The target was a UPF0033 domain-containing protein from Gammaproteobacteria.

Target sequence: MSEEIVDARNLLCPMPVIKIQNAVLKAEAGQKISIMCTDPGVKNDIPAWCRINGHNIESIKESGSIITIIVEVCNHS

Starting nanobody (VHH), numbered sequentially along the chain: QLQLVESGGGLVQAGGSMRLSCAASRNLHLIGLGWHRQAPGKQRELVAKIFEDYTRYADSVKGRFTISRDNTKNTVYLQMNSLKVEDTAVYYCAAFDFREMGKYWGQGTQVTVSS

Here is the predicted structure of the unmutated complex.
Amino acid sequence: MSEEIVDARNLLCPMPVIKIQNAVLKAEAGQKISIMCTDPGVKNDIPAWCRINGHNIESIKESGSIITIIVEVCNHS
Amino acid sequence: QLQLVESGGGLVQAGGSMRLSCAASRNLHLIGLGWHRQAPGKQRELVAKIFEDYTRYADSVKGRFTISRDNTKNTVYLQMNSLKVEDTAVYYCAAFDFREMGKYWGQGTQVTVSS
């Protein structure tokens, strides 16, 4: 449905993961969250968090130093 | 490694109340906490989650259950009001440690709601 945009640029782990969790806590199943990051560790940490908590990674795109990850919220588990 | 110990379960009549506790082996800084339950023959399901001031509840328990935490006691609670027979399950405390990117589970406590 609508896409939530989260700004996690210039934040180091675990802060981007905390921000994605907080957005997911407020989201509905099926909602997509786009998070903008600059810490390269997010490419491992956000997918891991999603796998552990049952959400999907739709895409990971890099443009310059910005890593944009789109997460699809599934049933909360 | 984070250890979680649940307590407070038992037998309660429908319509009654019960409070579960989960003591963590270290402070709750950067730790997300929650309760899950597994009824006989069913898959384990989320009941409630809390991180800092953020909470989320399963639809089936909204308005009846409240999750809270006491950082000075390293403890998370589940207050269960207006209990129904379908709330009968083993209740598990769960934690996610954002520093370690790890999930931890307690051993569970039985809650039985009789009609």

Every structure described here, and every gain, loss or tie in binding, was computed rather than measured.

With p.His29Tyr + p.Tyr54Ile, the binder ended up with far better predicted binding than the starting design. Binder position 29, in CDR1, made no lasting contact as either residue. In CDR2, Tyr54 had rested against target Asn22 and Lys26; Ile54 kept both and also reached target Leu25, a natural partner for an aliphatic side chain. Binder Arg56 gained a salt bridge to target Glu28. The contacts pointed toward position 54, although neither substitution was tested alone. Both were carried into the parent sequence, the best design so far, on which new variants were built.

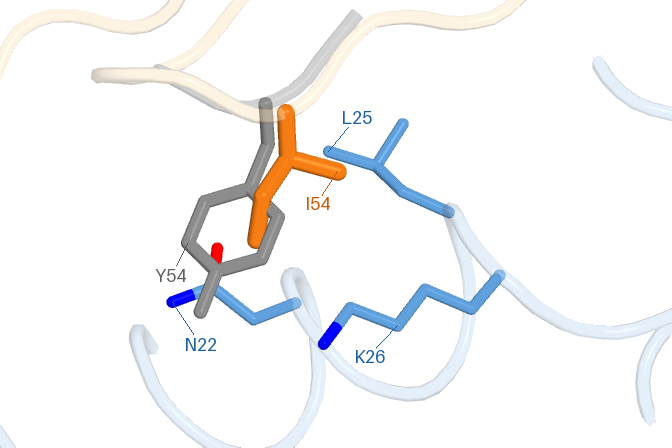
Binder p.Tyr54Ile beside target Asn22, Leu25 and Lys26, with the old side chain gray, the new one orange and target residues blue. Here and below, any dashes link polar atoms that lie close in one sampled model; the text goes by what most predictions agree on, which may be fewer bonds.

Variant p.Met101Asn led to a large loss of predicted affinity. In the parent, Met101 of CDR3 lay against target Val17, Asp45, Ala48 and Trp49, a mostly hydrophobic patch formed by helical residues. The variant could not be placed on the target with confidence. Asparagine is shorter and polar, so it probably covered this patch poorly.

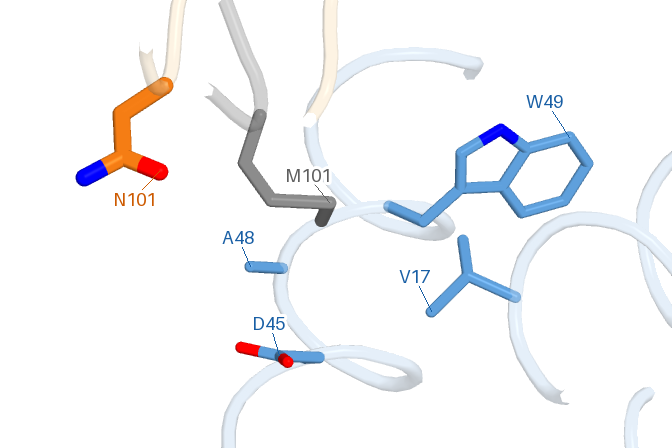
Binder p.Met101Asn, overlaid on the parent's pose, with target Val17, Asp45, Ala48 and Trp49.

In the presence of p.Met101Ile, modelled binding appeared greatly diminished, and no reliable complex emerged. Isoleucine is hydrophobic and about as large as methionine, but it branches next to the backbone and has less reach. The patch around target Val17 and Trp49 therefore seemed to select for shape as well as hydrophobicity.

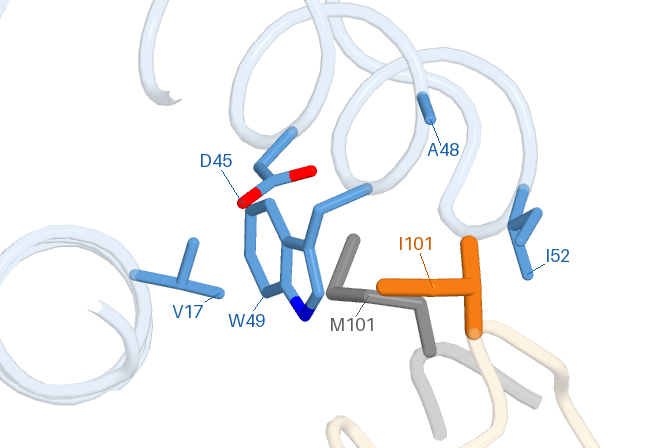
Binder p.Met101Ile among target Val17, Asp45, Ala48, Trp49 and Ile52.

The binder carrying p.Lys49Gln underperformed the parent sequence in predicted binding. Lys49, in CDR2, had leaned on target Leu25 and hydrogen-bonded to the backbone of target Ser77. Glutamine kept only the Leu25 contact. Elsewhere, binder His36 parted from target Ser77, and binder Arg56 lost its salt bridge to target Glu28. Lysine's longer chain and charged tip may have helped seat this side of the interface.

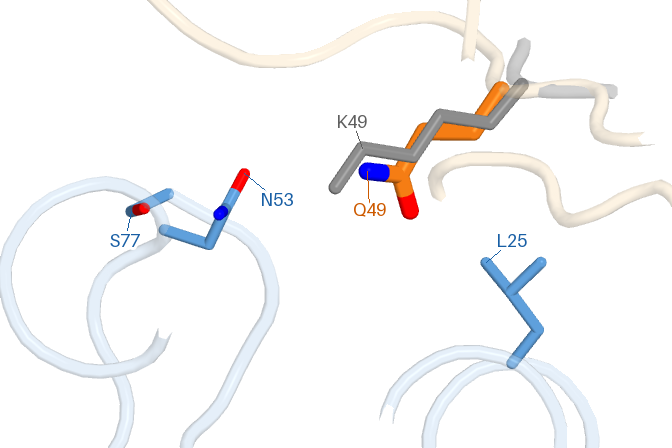
Binder p.Lys49Gln near target Leu25, Asn53 and Ser77.

Introducing p.Leu30His + p.Phe98Gln gave what was predicted to be a far poorer binder than the parent, with no dependable binding geometry. Leu30 of CDR1 had only grazed target Pro14 and Ile18, whereas Phe98 of CDR3 had covered target Pro14, Val17, Ile18 and Gln21. Removing an aromatic ring from that largely nonpolar surface was the likelier cause, but the two effects could not be separated.

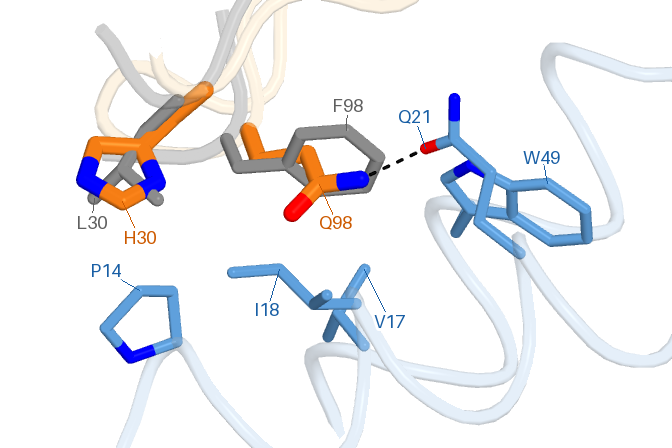
Binder p.Leu30His + p.Phe98Gln with target Pro14, Val17, Ile18, Gln21 and Trp49.

As for p.Phe51Lys + p.Lys103Gln, predicted binding ended up far worse, and the binder's placement became uncertain. Phe51 of CDR2 had sat against target Ile18 and Gln21, and Lys103 of CDR3 against target Ile52. One substitution brought a charge to a hydrophobic contact, while the other shortened the hydrocarbon chain available for packing. Either could have contributed.

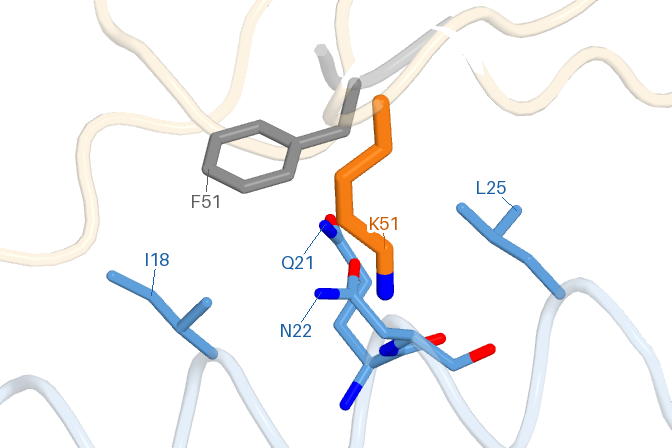
Binder p.Phe51Lys, overlaid on the parent's pose, with target Ile18, Gln21, Asn22 and Leu25.

Variant p.Phe51Arg produced a large predicted affinity loss, again without a convincing complex. This time binder position 51 changed alone. Arginine has a flat end group, but it is charged and strongly hydrated, which presumably made it a poor replacement for a phenyl ring against target Ile18.

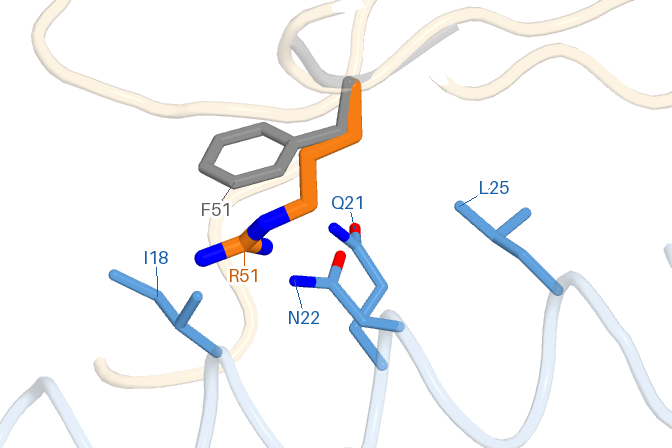
Binder p.Phe51Arg, superimposed on the parent's pose, beside target Ile18, Gln21, Asn22 and Leu25.

With p.Lys103Phe present, computed binding appeared much weaker. The new ring touched target Ile52, just as the lysine had, while the binder's framework residue His36 lost contact with target Ser77. These modest changes did not explain so large a drop. A hydrophobic neighbour on the target was no guarantee that a more hydrophobic side chain would help.

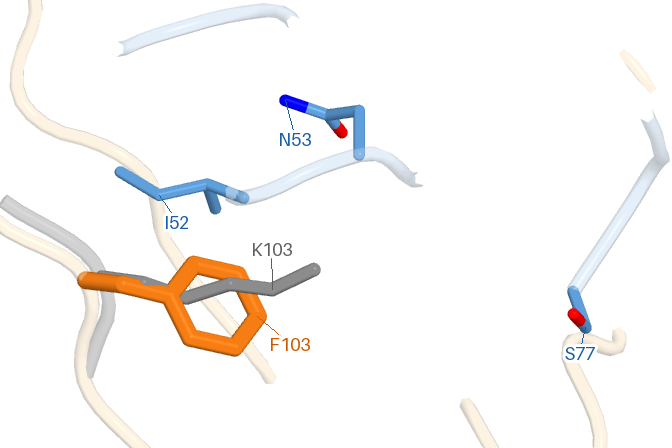
Binder p.Lys103Phe near target Ile52, Asn53 and Ser77.

Carrying p.Met101Phe, the binder fell far short of the parent sequence in predicted binding. Phenylalanine still met target Val17, Asp45, Ala48 and Trp49, but contacts elsewhere gave way. Binder Phe98 left target Pro14, binder His36 left target Ser77, and binder Arg56 lost its hydrogen bond to target His76. The rigid ring may have fitted only by shifting the rest of the nanobody.

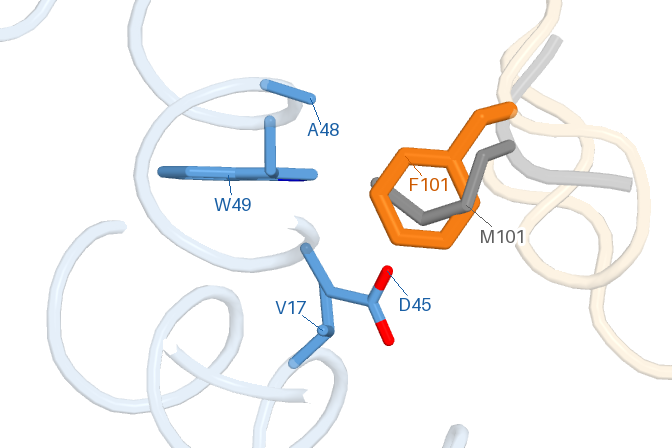
Binder p.Met101Phe against target Val17, Asp45, Ala48 and Trp49.

Placing p.Ile54Leu in CDR2 gave a binder predicted to be better than the parent. Both isomers touched target Asn22, Leu25 and Lys26, so the contacts alone did not account for the gain. Leucine branches one carbon farther from the backbone, which perhaps let it settle more comfortably against the helix. Leu54 was kept in the new parent sequence.

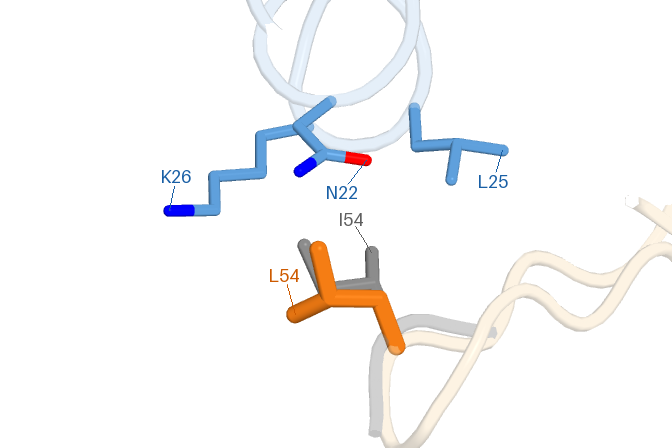
Binder p.Ile54Leu beside target Asn22, Leu25 and Lys26.

With p.Phe96Trp, the binder ended up far worse in modelled binding and had no well-defined position on the target. Phe96, in CDR3, had nestled against target Trp49 and Ile52. Tryptophan preserved aromatic character but added bulk and a polar NH group, suggesting a snug, nonpolar site with little room to spare.

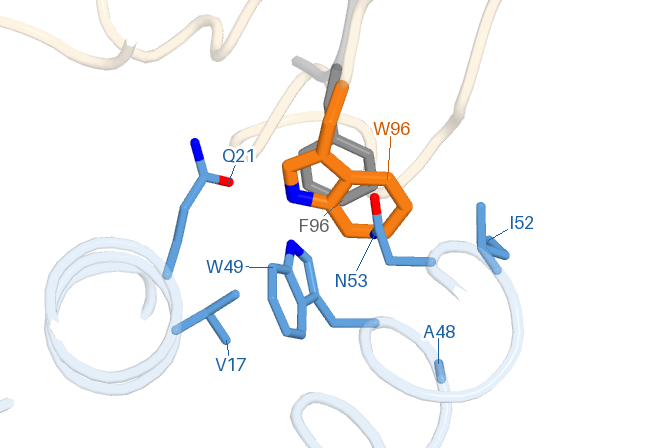
Binder p.Phe96Trp among target Val17, Gln21, Ala48, Trp49, Ile52 and Asn53.

Variant p.Lys49Asp + p.Phe96Tyr brought a steep loss of predicted affinity, and no trustworthy arrangement was found. Aspartate shortened the binder side chain next to target Leu25 and reversed its charge. Tyrosine added a hydroxyl to the ring facing target Trp49 and Ile52, where burial without a partner could be costly. Neither substitution could be assigned the loss on its own.

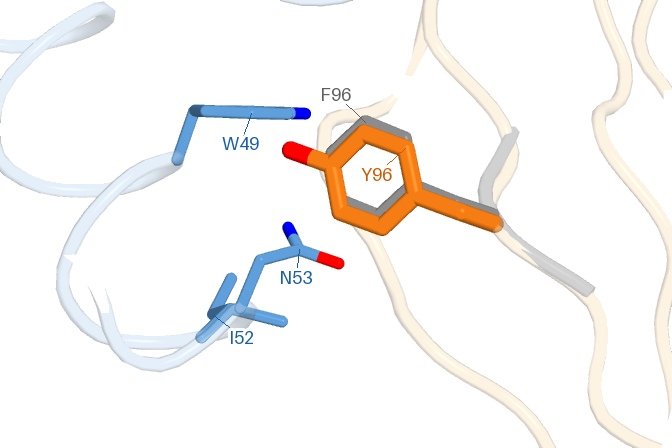
Binder p.Phe96Tyr, overlaid on the parent's pose, with target Trp49, Ile52 and Asn53.

In the presence of p.Gly32Ala, predicted binding appeared essentially unaffected. Gly32 of CDR1 had only brushed target Gln21, and alanine did the same. There seemed to be room for a methyl group, but little for it to do. The parent sequence stayed as it was.

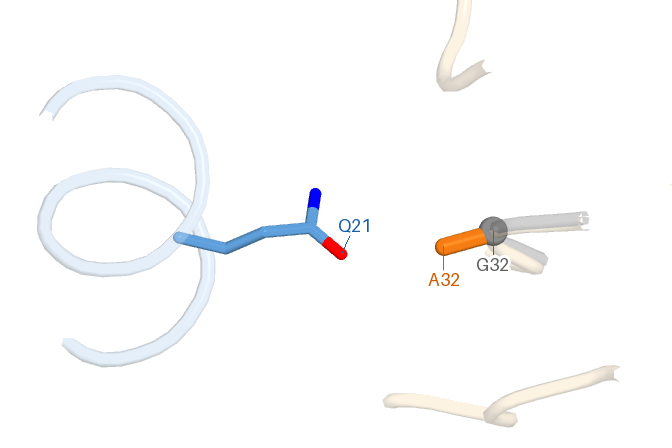
Binder p.Gly32Ala next to target Gln21.

The binder carrying p.Met101Phe, now built on the Leu54 parent, underperformed that parent by a wide margin in computed binding. Where methionine had engaged target Val17, Asp45, Ala48 and Trp49, no contacts could be reliably assigned this time. The improvement in CDR2 apparently did not make the ring easier to accommodate in CDR3.

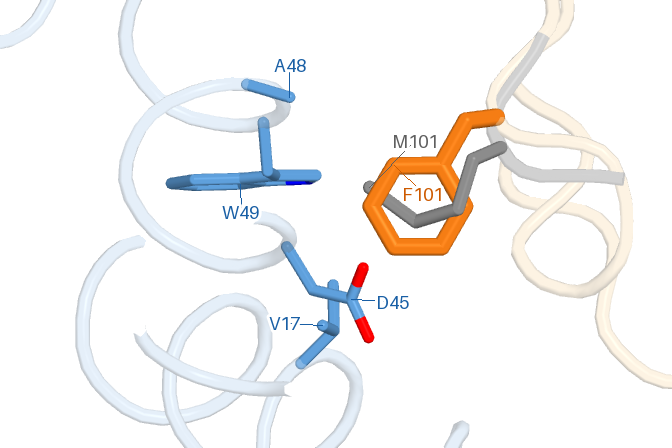
Binder p.Met101Phe with target Val17, Asp45, Ala48 and Trp49.

Introducing p.Met101Arg gave a binder expected to be far poorer than the parent. Arginine is long and flexible like methionine, and in principle it could have paired with target Asp45. No credible complex supported that pairing, however. The cost of burying a charge beside target Val17, Ala48 and Trp49 probably outweighed any attraction.

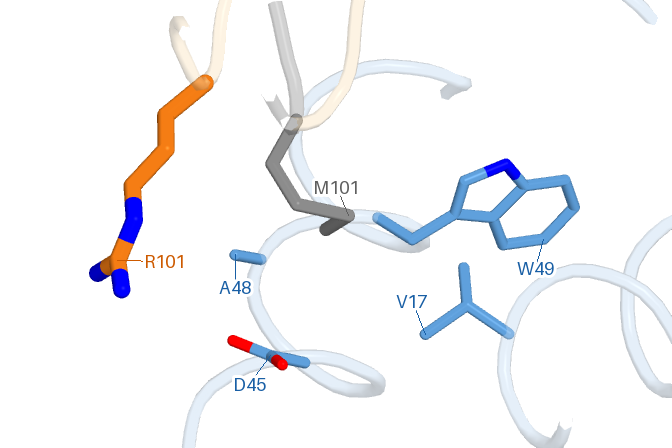
Binder p.Met101Arg, superimposed on the parent's pose, among target Val17, Asp45, Ala48 and Trp49.

As for p.Lys49Phe, predicted binding ended up far worse, with the docking left unresolved. Binder Lys49 lay against target Leu25 in this parent, a contact that a phenyl ring might seem to suit. Taken with the glutamine result, the loss suggested that the position needed lysine's combination of a slender hydrocarbon stem and a positive tip.

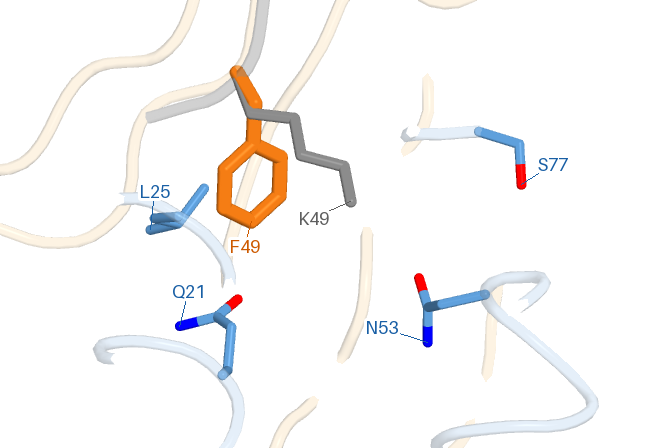
Binder p.Lys49Phe, overlaid on the parent's pose, near target Gln21, Leu25, Asn53 and Ser77.

Variant p.Phe51Ser + p.Arg56Ser led to a large predicted affinity loss. Binder Ser51 exchanged the ring's packing against target Ile18 and Gln21 for hydrogen bonds to target Gln21 and Asn22. Binder Ser56, also in CDR2, still touched target Leu25, but gave up arginine's hydrogen bonds to the target backbone at Leu25 and Ala27, its contact with His76 and its salt bridge to Glu28.

The surrounding interface rearranged as well. Binder Ile31 and Glu52 moved against target Ile18, and the backbone of binder Gly32 hydrogen-bonded to target Gln21. In CDR3, Phe98 lost target Ile18 and Gln21, and Met101 lost target Val17. The new contacts evidently did not repay those surrendered, though each substitution's share remained unknown.

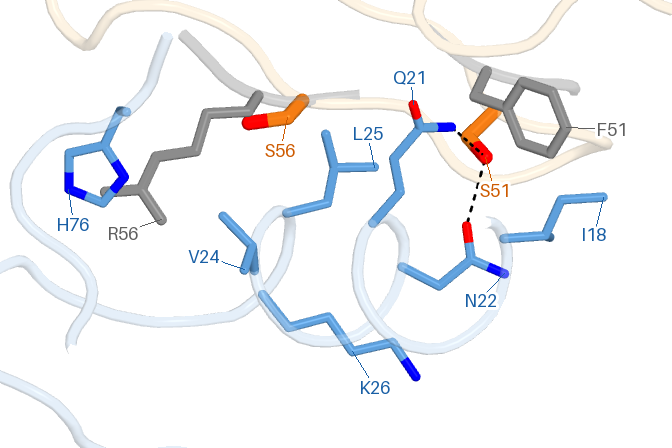
Binder p.Phe51Ser + p.Arg56Ser with target Ile18, Gln21, Asn22, Val24, Leu25, Lys26 and His76.

With p.Gly32Thr present, modelled binding appeared enhanced. Where glycine had scarcely reached target Gln21, threonine both packed against it and formed a hydrogen bond. Since alanine had made no real difference, the benefit plausibly came from threonine's hydroxyl and extra bulk. Binder Phe51 also gained contact with target Asn22, while binder Arg56 gained a hydrogen bond to the backbone of target Val24 and lost its salt bridge to target Glu28. This variant became the parent sequence.

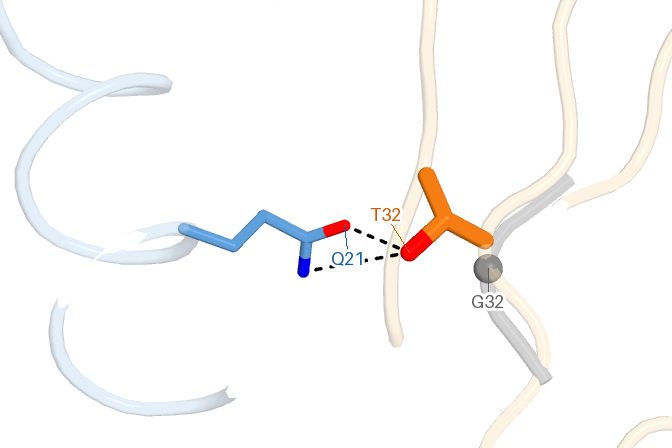
Binder p.Gly32Thr next to target Gln21.

Carrying p.Met101Tyr, the binder trailed far behind the parent sequence in predicted binding. Met101 had contacted target Val17, Asp45 and Trp49 in this parent. Tyrosine kept Val17 and Asp45, even hydrogen-bonding to the latter, but lost Trp49. Binder His36 gained contact with target Ser77, yet CDR2 loosened: Phe51 left target Asn22, Leu54 left target Leu25, and Arg56 lost its bond to the backbone of target Val24. As with phenylalanine, a ring here seemed to disturb distant parts of the interface, and the substitution was not kept.

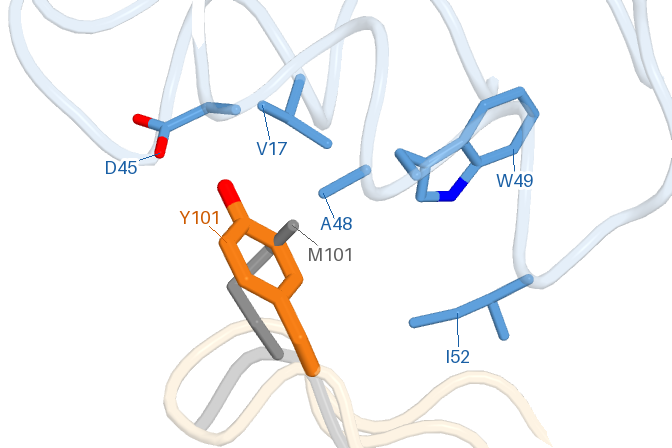
Binder p.Met101Tyr among target Val17, Asp45, Ala48, Trp49 and Ile52.

The best design overall differed from the start by p.His29Tyr + p.Gly32Thr + p.Tyr54Leu. It was predicted to bind far better than the starting nanobody, and its interface was modelled with confidence.

Final sequence: QLQLVESGGGLVQAGGSMRLSCAASRNLYLITLGWHRQAPGKQRELVAKIFEDLTRYADSVKGRFTISRDNTKNTVYLQMNSLKVEDTAVYYCAAFDFREMGKYWGQGTQVTVSS

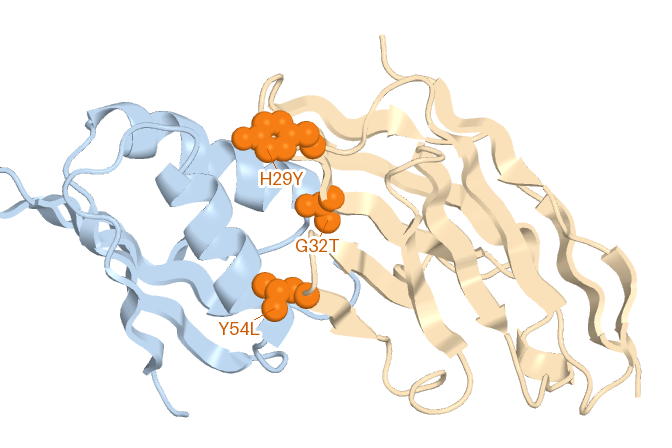
The whole final complex, with the target pale blue, the binder pale orange and the side chains that differ from the start as orange spheres.

Taken together, the predictions favored closely fitted nonpolar side chains on the target's helices, supported by well-placed hydrogen bonds. In CDR3, that meant flexible, unbranched Met101 against target Val17, Asp45 and Trp49, and Phe96 against target Trp49 and Ile52. Binder Lys103 was preferred to phenylalanine beside target Ile52. Binder Phe98 covered target Val17, Ile18 and Gln21, although it was never changed alone.

In CDR2, the predictions favored aromatic Phe51 over target Ile18, Gln21 and Asn22, and aliphatic Leu54 against target Asn22, Leu25 and Lys26. Long, positive side chains supplied polar links. Binder Lys49 lay on target Leu25 and, in the final model, hydrogen-bonded to target Asn53 and the Ser77 backbone. Binder Arg56, changed only as part of a pair, held the target backbone at Val24, Leu25 and Ala27. In CDR1, a small hydrogen-bonding residue, Thr32, suited target Gln21.

The predictions argued against polar, charged, beta-branched or aromatic replacements for binder Met101, a larger ring at position 96, positive charge at position 51 and giving up the lysine at position 49. A new hydrogen bond accompanied better predicted binding when the surrounding hydrophobic packing stayed largely intact, but did not compensate when that packing was sacrificed.